Q: One tyrosine makes a natural way into this site: it lies on a helix of the target, a GPP34 family phosphoprotein from a Lokiarchaeota archaeon, and several parts of the binder meet it. Here are the two starting sequences.
Target: MNGGDIKILISKSYLLVVLNEQKGVCDSKGFESLGFAGALLMDLFLQGKINITEKSIEIINSSSTEDEFLDQILEIIGKSEKKRSLMKWIDELSKKYEYYYLYFDLMEQQGILKSEINQQLKRKLYFLQKPEIKSQLLEEIQNVVNNNKEPSTNIISLLVLLEESQLIKVYLPRDLRKRVRNRIKEILYSEQLDSLSREMIFRIKKEIVNVIGARNMFMTDRI
Starting binder, 65 residues: MKKEVLRELVKIAKSAGLSEEEIKYIFSEASEEIKFFLEYNGGDAVSLAKYLFPFLPIDEIVKKR

This is the structural model for those sequences.
Amino acid sequence: MNGGDIKILISKSYLLVVLNEQKGVCDSKGFESLGFAGALLMDLFLQGKINITEKSIEIINSSSTEDEFLDQILEIIGKSEKKRSLMKWIDELSKKYEYYYLYFDLMEQQGILKSEINQQLKRKLYFLQKPEIKSQLLEEIQNVVNNNKEPSTNIISLLVLLEESQLIKVYLPRDLRKRVRNRIKEILYSEQLDSLSREMIFRIKKEIVNVIGARNMFMTDRI
Amino acid sequence: MKKEVLRELVKIAKSAGLSEEEIKYIFSEASEEIKFFLEYNGGDAVSLAKYLFPFLPIDEIVKKR
Repeated sequence: MNGGDIKILISKSYLLVVLNEQKGVCDSKGFESLGFAGALLMDLFLQGKINITEKSIEIINSSSTEDEFLDQILEIIGKSEKKRSLMKWIDELSKKYEYYYLYFDLMEQQGILKSEINQQLKRKLYFLQKPEIKSQLLEEIQNVVNNNKEPSTNIISLLVLLEESQLIKVYLPRDLRKRVRNRIKEILYSEQLDSLSREMIFRIKKEIVNVIGARNMFMTDRI
Repeated sequence: MKKEVLRELVKIAKSAGLSEEEIKYIFSEASEEIKFFLEYNGGDAVSLAKYLFPFLPIDEIVKKR
């Protein structure tokens, strides 16, 4: 019975990748917040709490996820009086920058991170308490990408989020970069990945691309 | 547009009680983050203030003004 690895949430793994270990904050070198929004929704889907359709998110089960933050996200979705598209949910969740701190606080309670208050910056900074967790995650990614290890659904989900948020070359070692895109395609079209997970991943992937495209059309980078 | 967001961010920080020197320091240290949020992640001065000043009650400060 392999029960020891089920507690690794996509959103937690994602934050470990994008956390700048030197600065104690999330990096902001691309579309990190879009990937995080995707990770939250993927976690809820994989725990059987929501269904993801082309048009919307539907609550299947409102019971606790056993993760206090995911429960808050589930409540926000359930309280929405207006039916929002998947694209809109990803866009709006990605703009809740305070969600990083809420989840980091939970990871500190779990002993994964340790925080410090920087009085000059007026910010709470977070540093790895257990660096082996991140190194084990990166080693698993290397084995999946370079050594053809079969991934969990959580690992393929994480890789897709990093690729679609344009973060592979920002966060992953150079020797992974040339193979990761092809490896993702191999995994997504593999018979080993169940069809419901594949469909969820493709729908979130598509809508991240759509949000990026919409933001580029409404560009304000030329002031 | 970017200048307008930055001006509003400064107003929010001053309303929260930050000195000119504290604001200059924070903006200097977070300049890359501010640039990428304005270019890539969207949002407005309120959203950015919540990120930069997580201990401050930004919604209450903005509501007062």
Which tyrosine is it, and what surrounds it?

A: It is the target's Y97. In the starting design, the binder's F37, N41 and Y51 all pack against it. Nearby, the binder's Y40 lies over the target's G30 and F31, while its F36 covers S28 and K29. At the other end, the target offers a positive strand, K122, R123 and K124, met by the binder's E22, E33 and F55, with L121 beside it under Y25, I26 and E29. Everything here, structures and binding outcomes alike, is computed by a predictive model, not measured.

Q: Start with the aromatic pair on helix 2. Is binding to the target diminished in the F37L/Y40I variant?

A: Yes, the prediction is that it is greatly diminished, so the baseline stays as the starting design. F37 packs on the target's Y97; Y40 packs on G30 and F31, and its backbone hydrogen-bonds to R215. The variant has no reliable modelled placement, so its new contacts can't be read. Both replacements remove an aromatic ring, which probably costs contact surface, but the pair can't be separated.

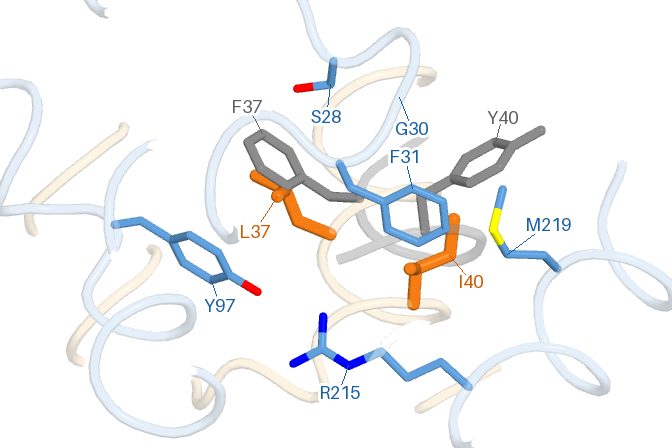
Close-up of F37L and Y40I near the target's G30, F31, Y97 and R215, with the old side chains gray, the new ones orange and the target's residues blue. The close-ups each come from a single predicted structure, whose polar contacts are dashed; the discussion ignores those that don't recur across predictions.

Q: State how the Y40F/N41F substitution alters the interaction between the binder and the target.

A: The interaction is predicted to be much weaker, and the baseline is unchanged. Y40F keeps the ring and drops only a hydroxyl. N41F is the bigger change: N41's side chain hydrogen-bonds to S33 and to the backbone of G30, and it packs on S33 and Y97. Phenylalanine is bulkier and greasy, so it may not suit that small polar pocket. Again, the model settles on no dependable pose.

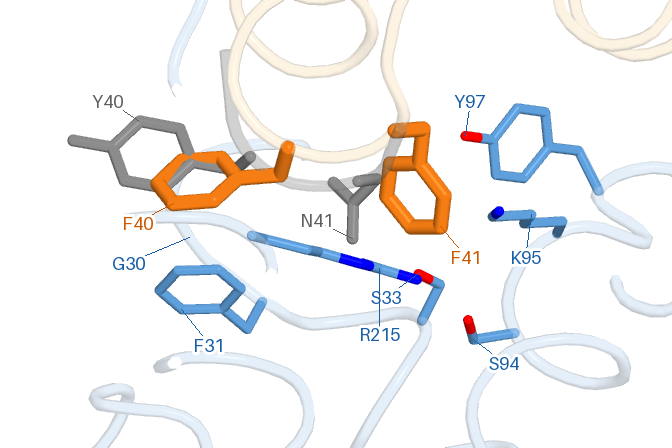
Close-up of Y40F and N41F, laid onto the earlier design's pose, near the target's G30, F31, S33, Y97 and R215.

Q: What happens to binding if we go with F36N/Y40G/N41F?

A: Binding gets far weaker, by prediction, and the baseline stands. F36 gives up its packing on the target's S28 and K29 for a small polar residue, Y40 loses its whole side chain over G30 and F31, and N41 again becomes phenylalanine. The loss of Y40's ring is a plausible contributor, but with three replacements at once and no trustworthy pose, none can be singled out.

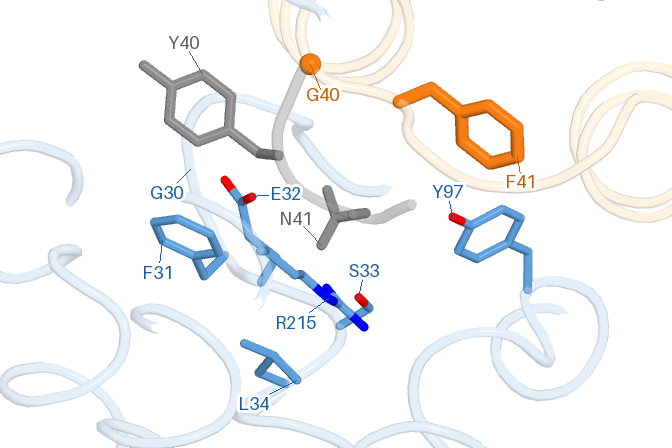
Close-up of Y40G and N41F, laid onto the earlier design's pose, near the target's G30, F31, S33, Y97 and R215.

Q: Consider F36G alone. Does it raise, lower, or preserve binding to the target?

A: It raises it, according to the prediction, and F36G joins the baseline. The ring's packing on the target's S28 and K29 goes, and the backbone of G36 hydrogen-bonds to S28 instead. F37's backbone also bonds to S28, Y40 now reaches K29, and E33 adds a salt bridge with K23. In exchange, N41 loses its bond to the backbone of G30, and the backbones of N41 and G42 lose theirs to Y97. Having no side chain, glycine probably lets the two chains come closer here.

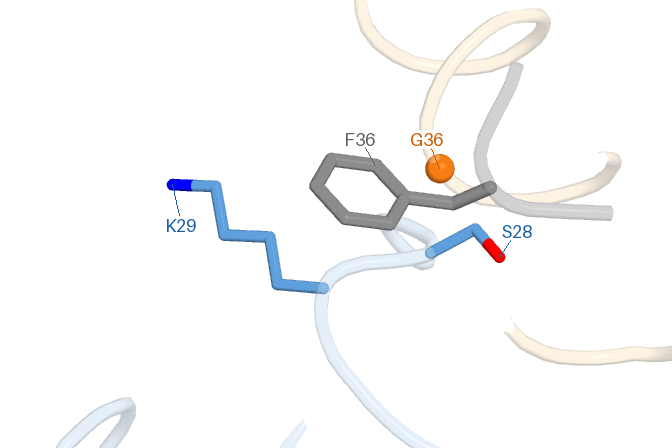
Close-up of F36G beside the target's S28 and K29.

Q: Is binding to the target diminished in the L52Q variant?

A: Yes, strongly diminished in the prediction, so L52 stays in the baseline. The contacts alone don't explain it. L52 meets the target only through a backbone hydrogen bond to R123. Q52's side chain bonds to R123 and to the backbone of L121, and F53 gains packing on K122; the one listed loss is Y51's packing on S28. More hydrogen bonds, then, don't guarantee a better predicted binder.

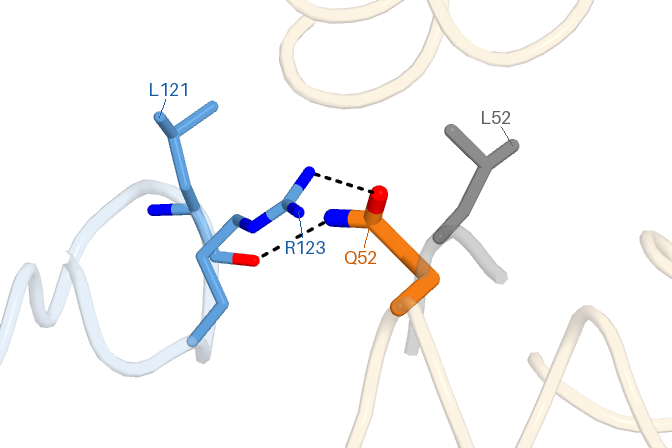
Close-up of L52Q beside the target's L121 and R123.

Q: State how the E22L/Y25H substitution alters the interaction between the binder and the target.

A: It is expected to weaken the interaction severely; the baseline keeps both residues. E22 forms a salt bridge with the target's K122, and Y25 packs on Q120 and L121. Leucine has no charge to offer K122, which likely hurts, though Y25H changes at the same time and the model gives no firm placement for either.

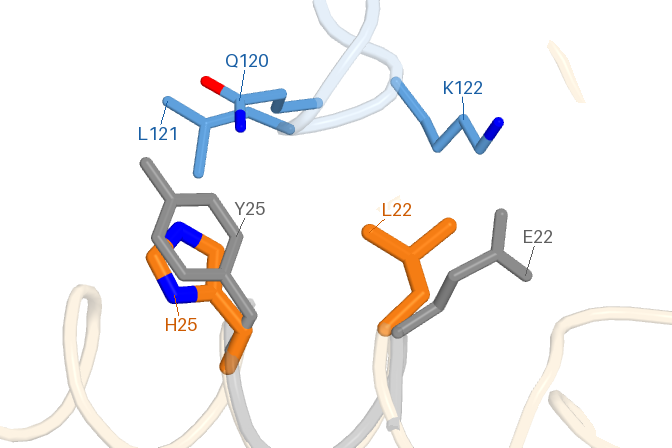
Close-up of E22L and Y25H, laid onto the earlier design's pose, near the target's Q120, L121 and K122.

Q: What happens to binding if we go with Y25E/E29P/Y40F?

A: It becomes much weaker, as modelled, and the baseline doesn't move. This time the contacts are readable. F40 still packs on the target's K29, G30 and F31, and P29 still packs on L121, but E25 makes only slight contact with L121 where Y25 covered both Q120 and L121. A charged side chain is probably a poor partner for greasy L121. E33's salt bridge with K23 and the backbone bonds from G36 and F37 to S28 also vanish, so the blame can't be assigned to one replacement.

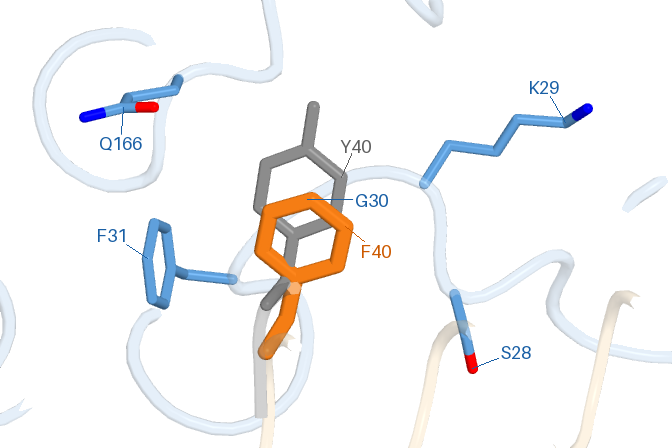
Close-up of Y40F near the target's S28, K29, G30 and F31.

Q: Consider N41S. Does it raise, lower, or preserve binding to the target?

A: It preserves it, by prediction, at about the same level; the baseline keeps N41. The asparagine's side-chain hydrogen bonds to the target's S28, S33 and Y97 disappear, yet S41 still packs on Y97 and keeps its backbone bond to R215. Some contacts elsewhere are lost and others gained. The inference is that those side-chain bonds contribute little on balance, and that a small polar residue is enough here.

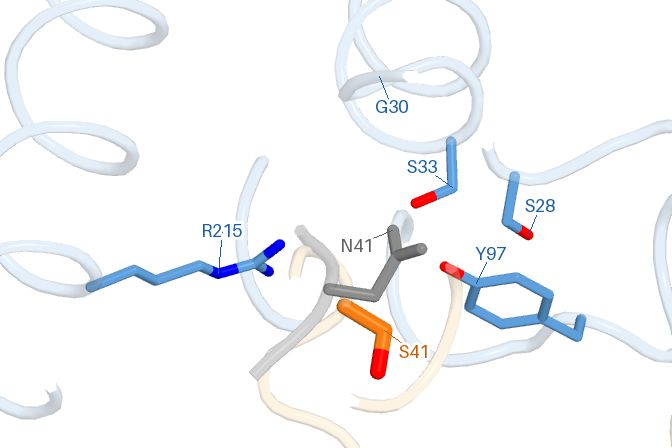
Close-up of N41S near the target's S28, G30, S33, Y97 and R215.

Q: Is binding to the target diminished in the Y40G/Y51F variant?

A: Yes, the predicted loss is large, and the baseline is kept. Y51's side chain hydrogen-bonds to the backbone of the target's C26 and packs on S28 and Y97. Phenylalanine keeps the ring but has no hydroxyl, so it can't make that bond. Y40G meanwhile strips away the ring over K29, G30 and F31. Either could matter; without a confident model, the shares stay unknown.

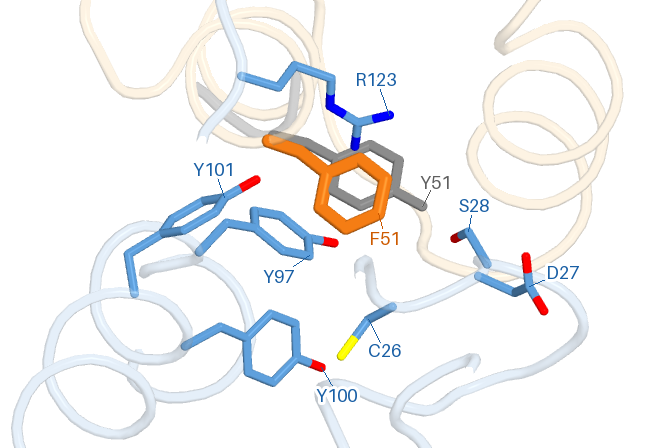
Close-up of Y51F near the target's C26, S28, Y97, Y101 and R123.

Q: State how the E33D/Y51T substitution alters the interaction between the binder and the target.

A: The interaction is greatly diminished in the prediction, leaving the baseline as it was. E33 bridges the target's K23 and R123; aspartate has the same charge on a shorter side chain. Y51T keeps a hydroxyl but loses the ring that packs on S28 and Y97, a likely cost. The variant's own contacts are too uncertain to divide the effect.

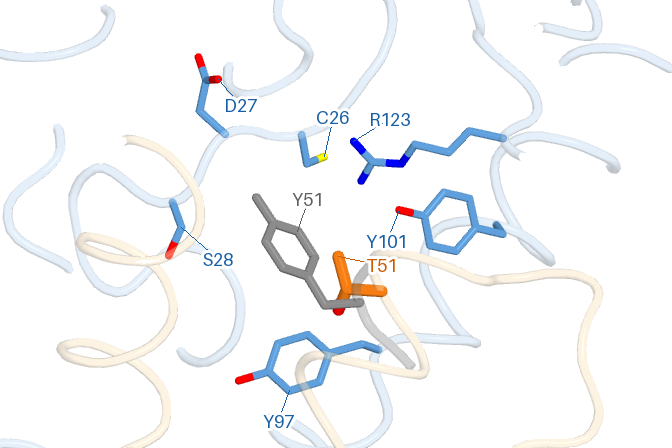
Close-up of Y51T, laid onto the earlier design's pose, near the target's C26, S28, Y97, Y101 and R123.

Q: What happens to binding if we go with Y40S/F55E?

A: Binding is predicted to get far weaker, and neither replacement enters the baseline. F55E looks reasonable on charge, since F55 packs on the target's R123 and K124, both positive. But it also removes an aromatic ring, as Y40S does over K29, G30 and F31. Lost ring contact is the likelier common thread, though no solid pose confirms it.

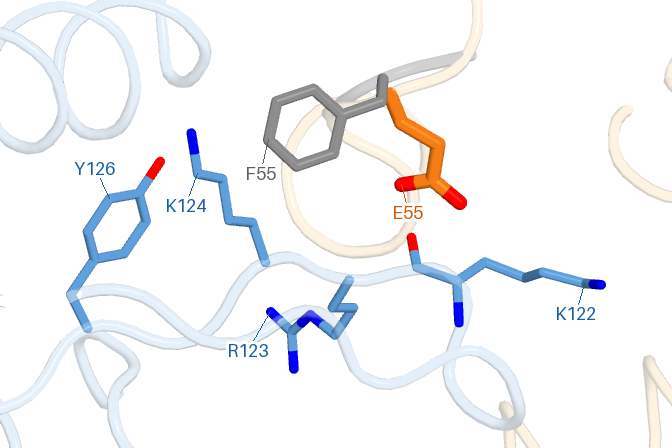
Close-up of F55E, laid onto the earlier design's pose, near the target's K122, R123 and K124.

Q: Consider E22K/E29D. Does it raise, lower, or preserve binding to the target?

A: It lowers it sharply, in the model's estimate, so the baseline retains both glutamates. E22K swaps the partner of the target's K122 for another positive charge, and like charges repel, which probably hurts. E29D shortens a side chain that packs on L121. Its share is unknown, as the variant can't be placed with confidence.

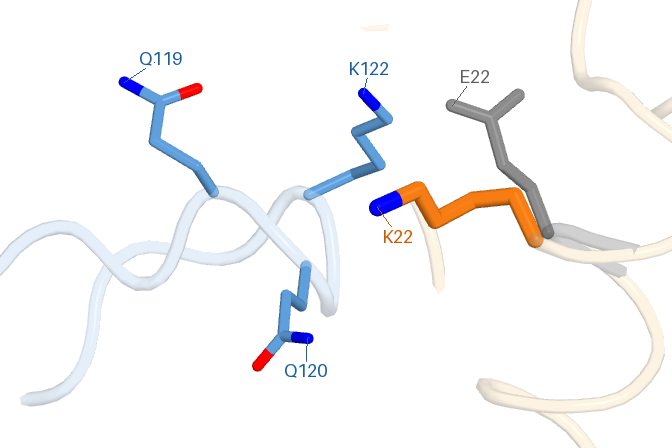
Close-up of E22K, laid onto the earlier design's pose, near the target's Q120 and K122.

Q: Is binding to the target diminished in the S47A/L56F variant?

A: No; it is predicted to be enhanced, and both replacements enter the baseline. S47 packs on the target's Y97, while A47 only grazes Y97 and K95. L56 has no steady contact, but F56 packs on K122, perhaps because its larger ring reaches more surface. K50 also gains a salt bridge with E98, and Y40's side chain bonds to the backbone of K29. E33's bridge to K23 and the backbone bonds to S28 are lost. The pair shares the credit.

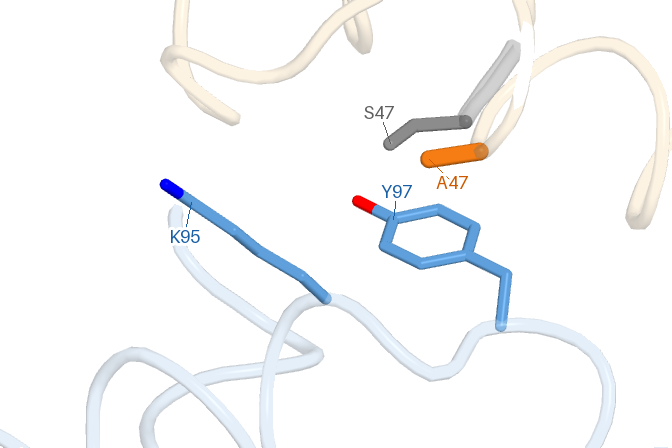
Close-up of S47A near the target's K95 and Y97.

Q: State how the N41S/L48Y/R65L substitution alters the interaction between the binder and the target.

A: The interaction is enhanced, by prediction, and all three replacements join the baseline. L48 has no steady contact, whereas Y48 packs on the target's Y97, plausibly one aromatic ring against another. S41 touches Y97 only lightly, and position 65 contacts nothing before or after. K50's salt bridge with E98 drops out. N41S alone was neutral on an earlier baseline, which hints that the gain lies elsewhere, but L48Y and R65L are never separated.

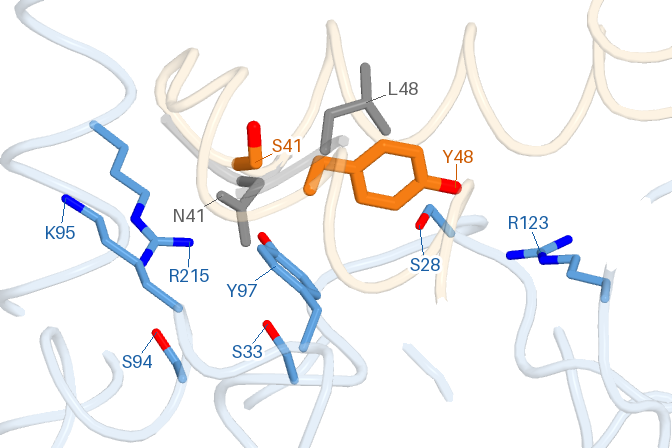
Close-up of N41S and L48Y near the target's S33, K95, Y97 and R215.

Q: What happens to binding if we go with I26L/E29Q/Y51R?

A: It gets much weaker, the prediction says, and the baseline holds. I26 and E29 both pack on the target's L121, and their replacements are mild in size. Y51R is more drastic: it removes a ring that packs on Y97, Y100 and Y101 and puts a positive charge near R123, which is probably unfavorable. With no reliable pose, that remains an inference about one of three changes.

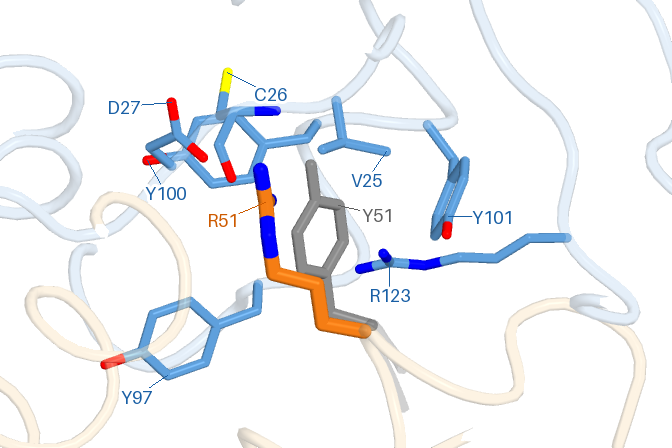
Close-up of Y51R, laid onto the earlier design's pose, near the target's C26, Y97, Y100, Y101 and R123.

Q: Which design is the overall best, then?

A: The baseline as it now stands, carrying F36G, N41S, S47A, L48Y, L56F and R65L. It is predicted to bind far better than the starting design.
Final binder: MKKEVLRELVKIAKSAGLSEEEIKYIFSEASEEIKGFLEYSGGDAVAYAKYLFPFFPIDEIVKKL

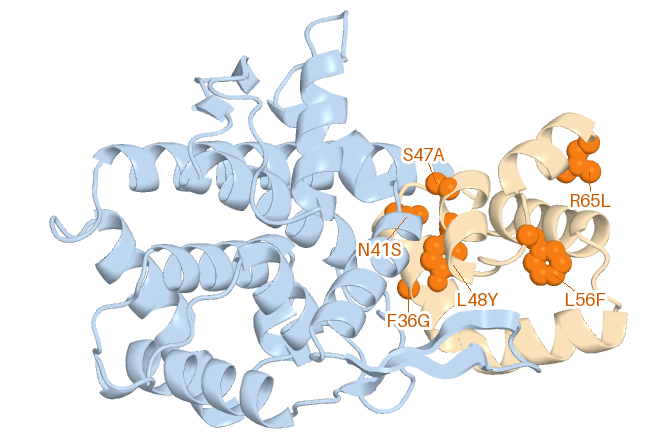
The whole final complex, with the target pale blue, the binder pale orange and the side chains that differ from the start as orange spheres.

Q: What does this target want from a binder?

A: The predictions favor aromatic side chains around the target's Y97: F37, Y48 and Y51. Y51 looks the most demanding, since phenylalanine, threonine and arginine all appear in much weaker variants, though always with companions. Y40 should stay a tyrosine over K29, G30 and F31; every variant that changes it fares far worse, again never alone.

Along the positive strand, the predictions favor glutamate at 22 facing K122 and at 33 facing R123, with F55 and F56 adding aromatic packing. Avoid a positive charge at 22. Y25, I26 and E29 belong over L121, where no tested replacement helps.

Small residues suit the places where the chains run close. Glycine at 36 is the clearest gain, because it is tested alone, and serine at 41 is tolerated where phenylalanine appears only in failing combinations. Finally, leave L52 alone: its replacement adds hydrogen bonds, yet predicted binding falls sharply.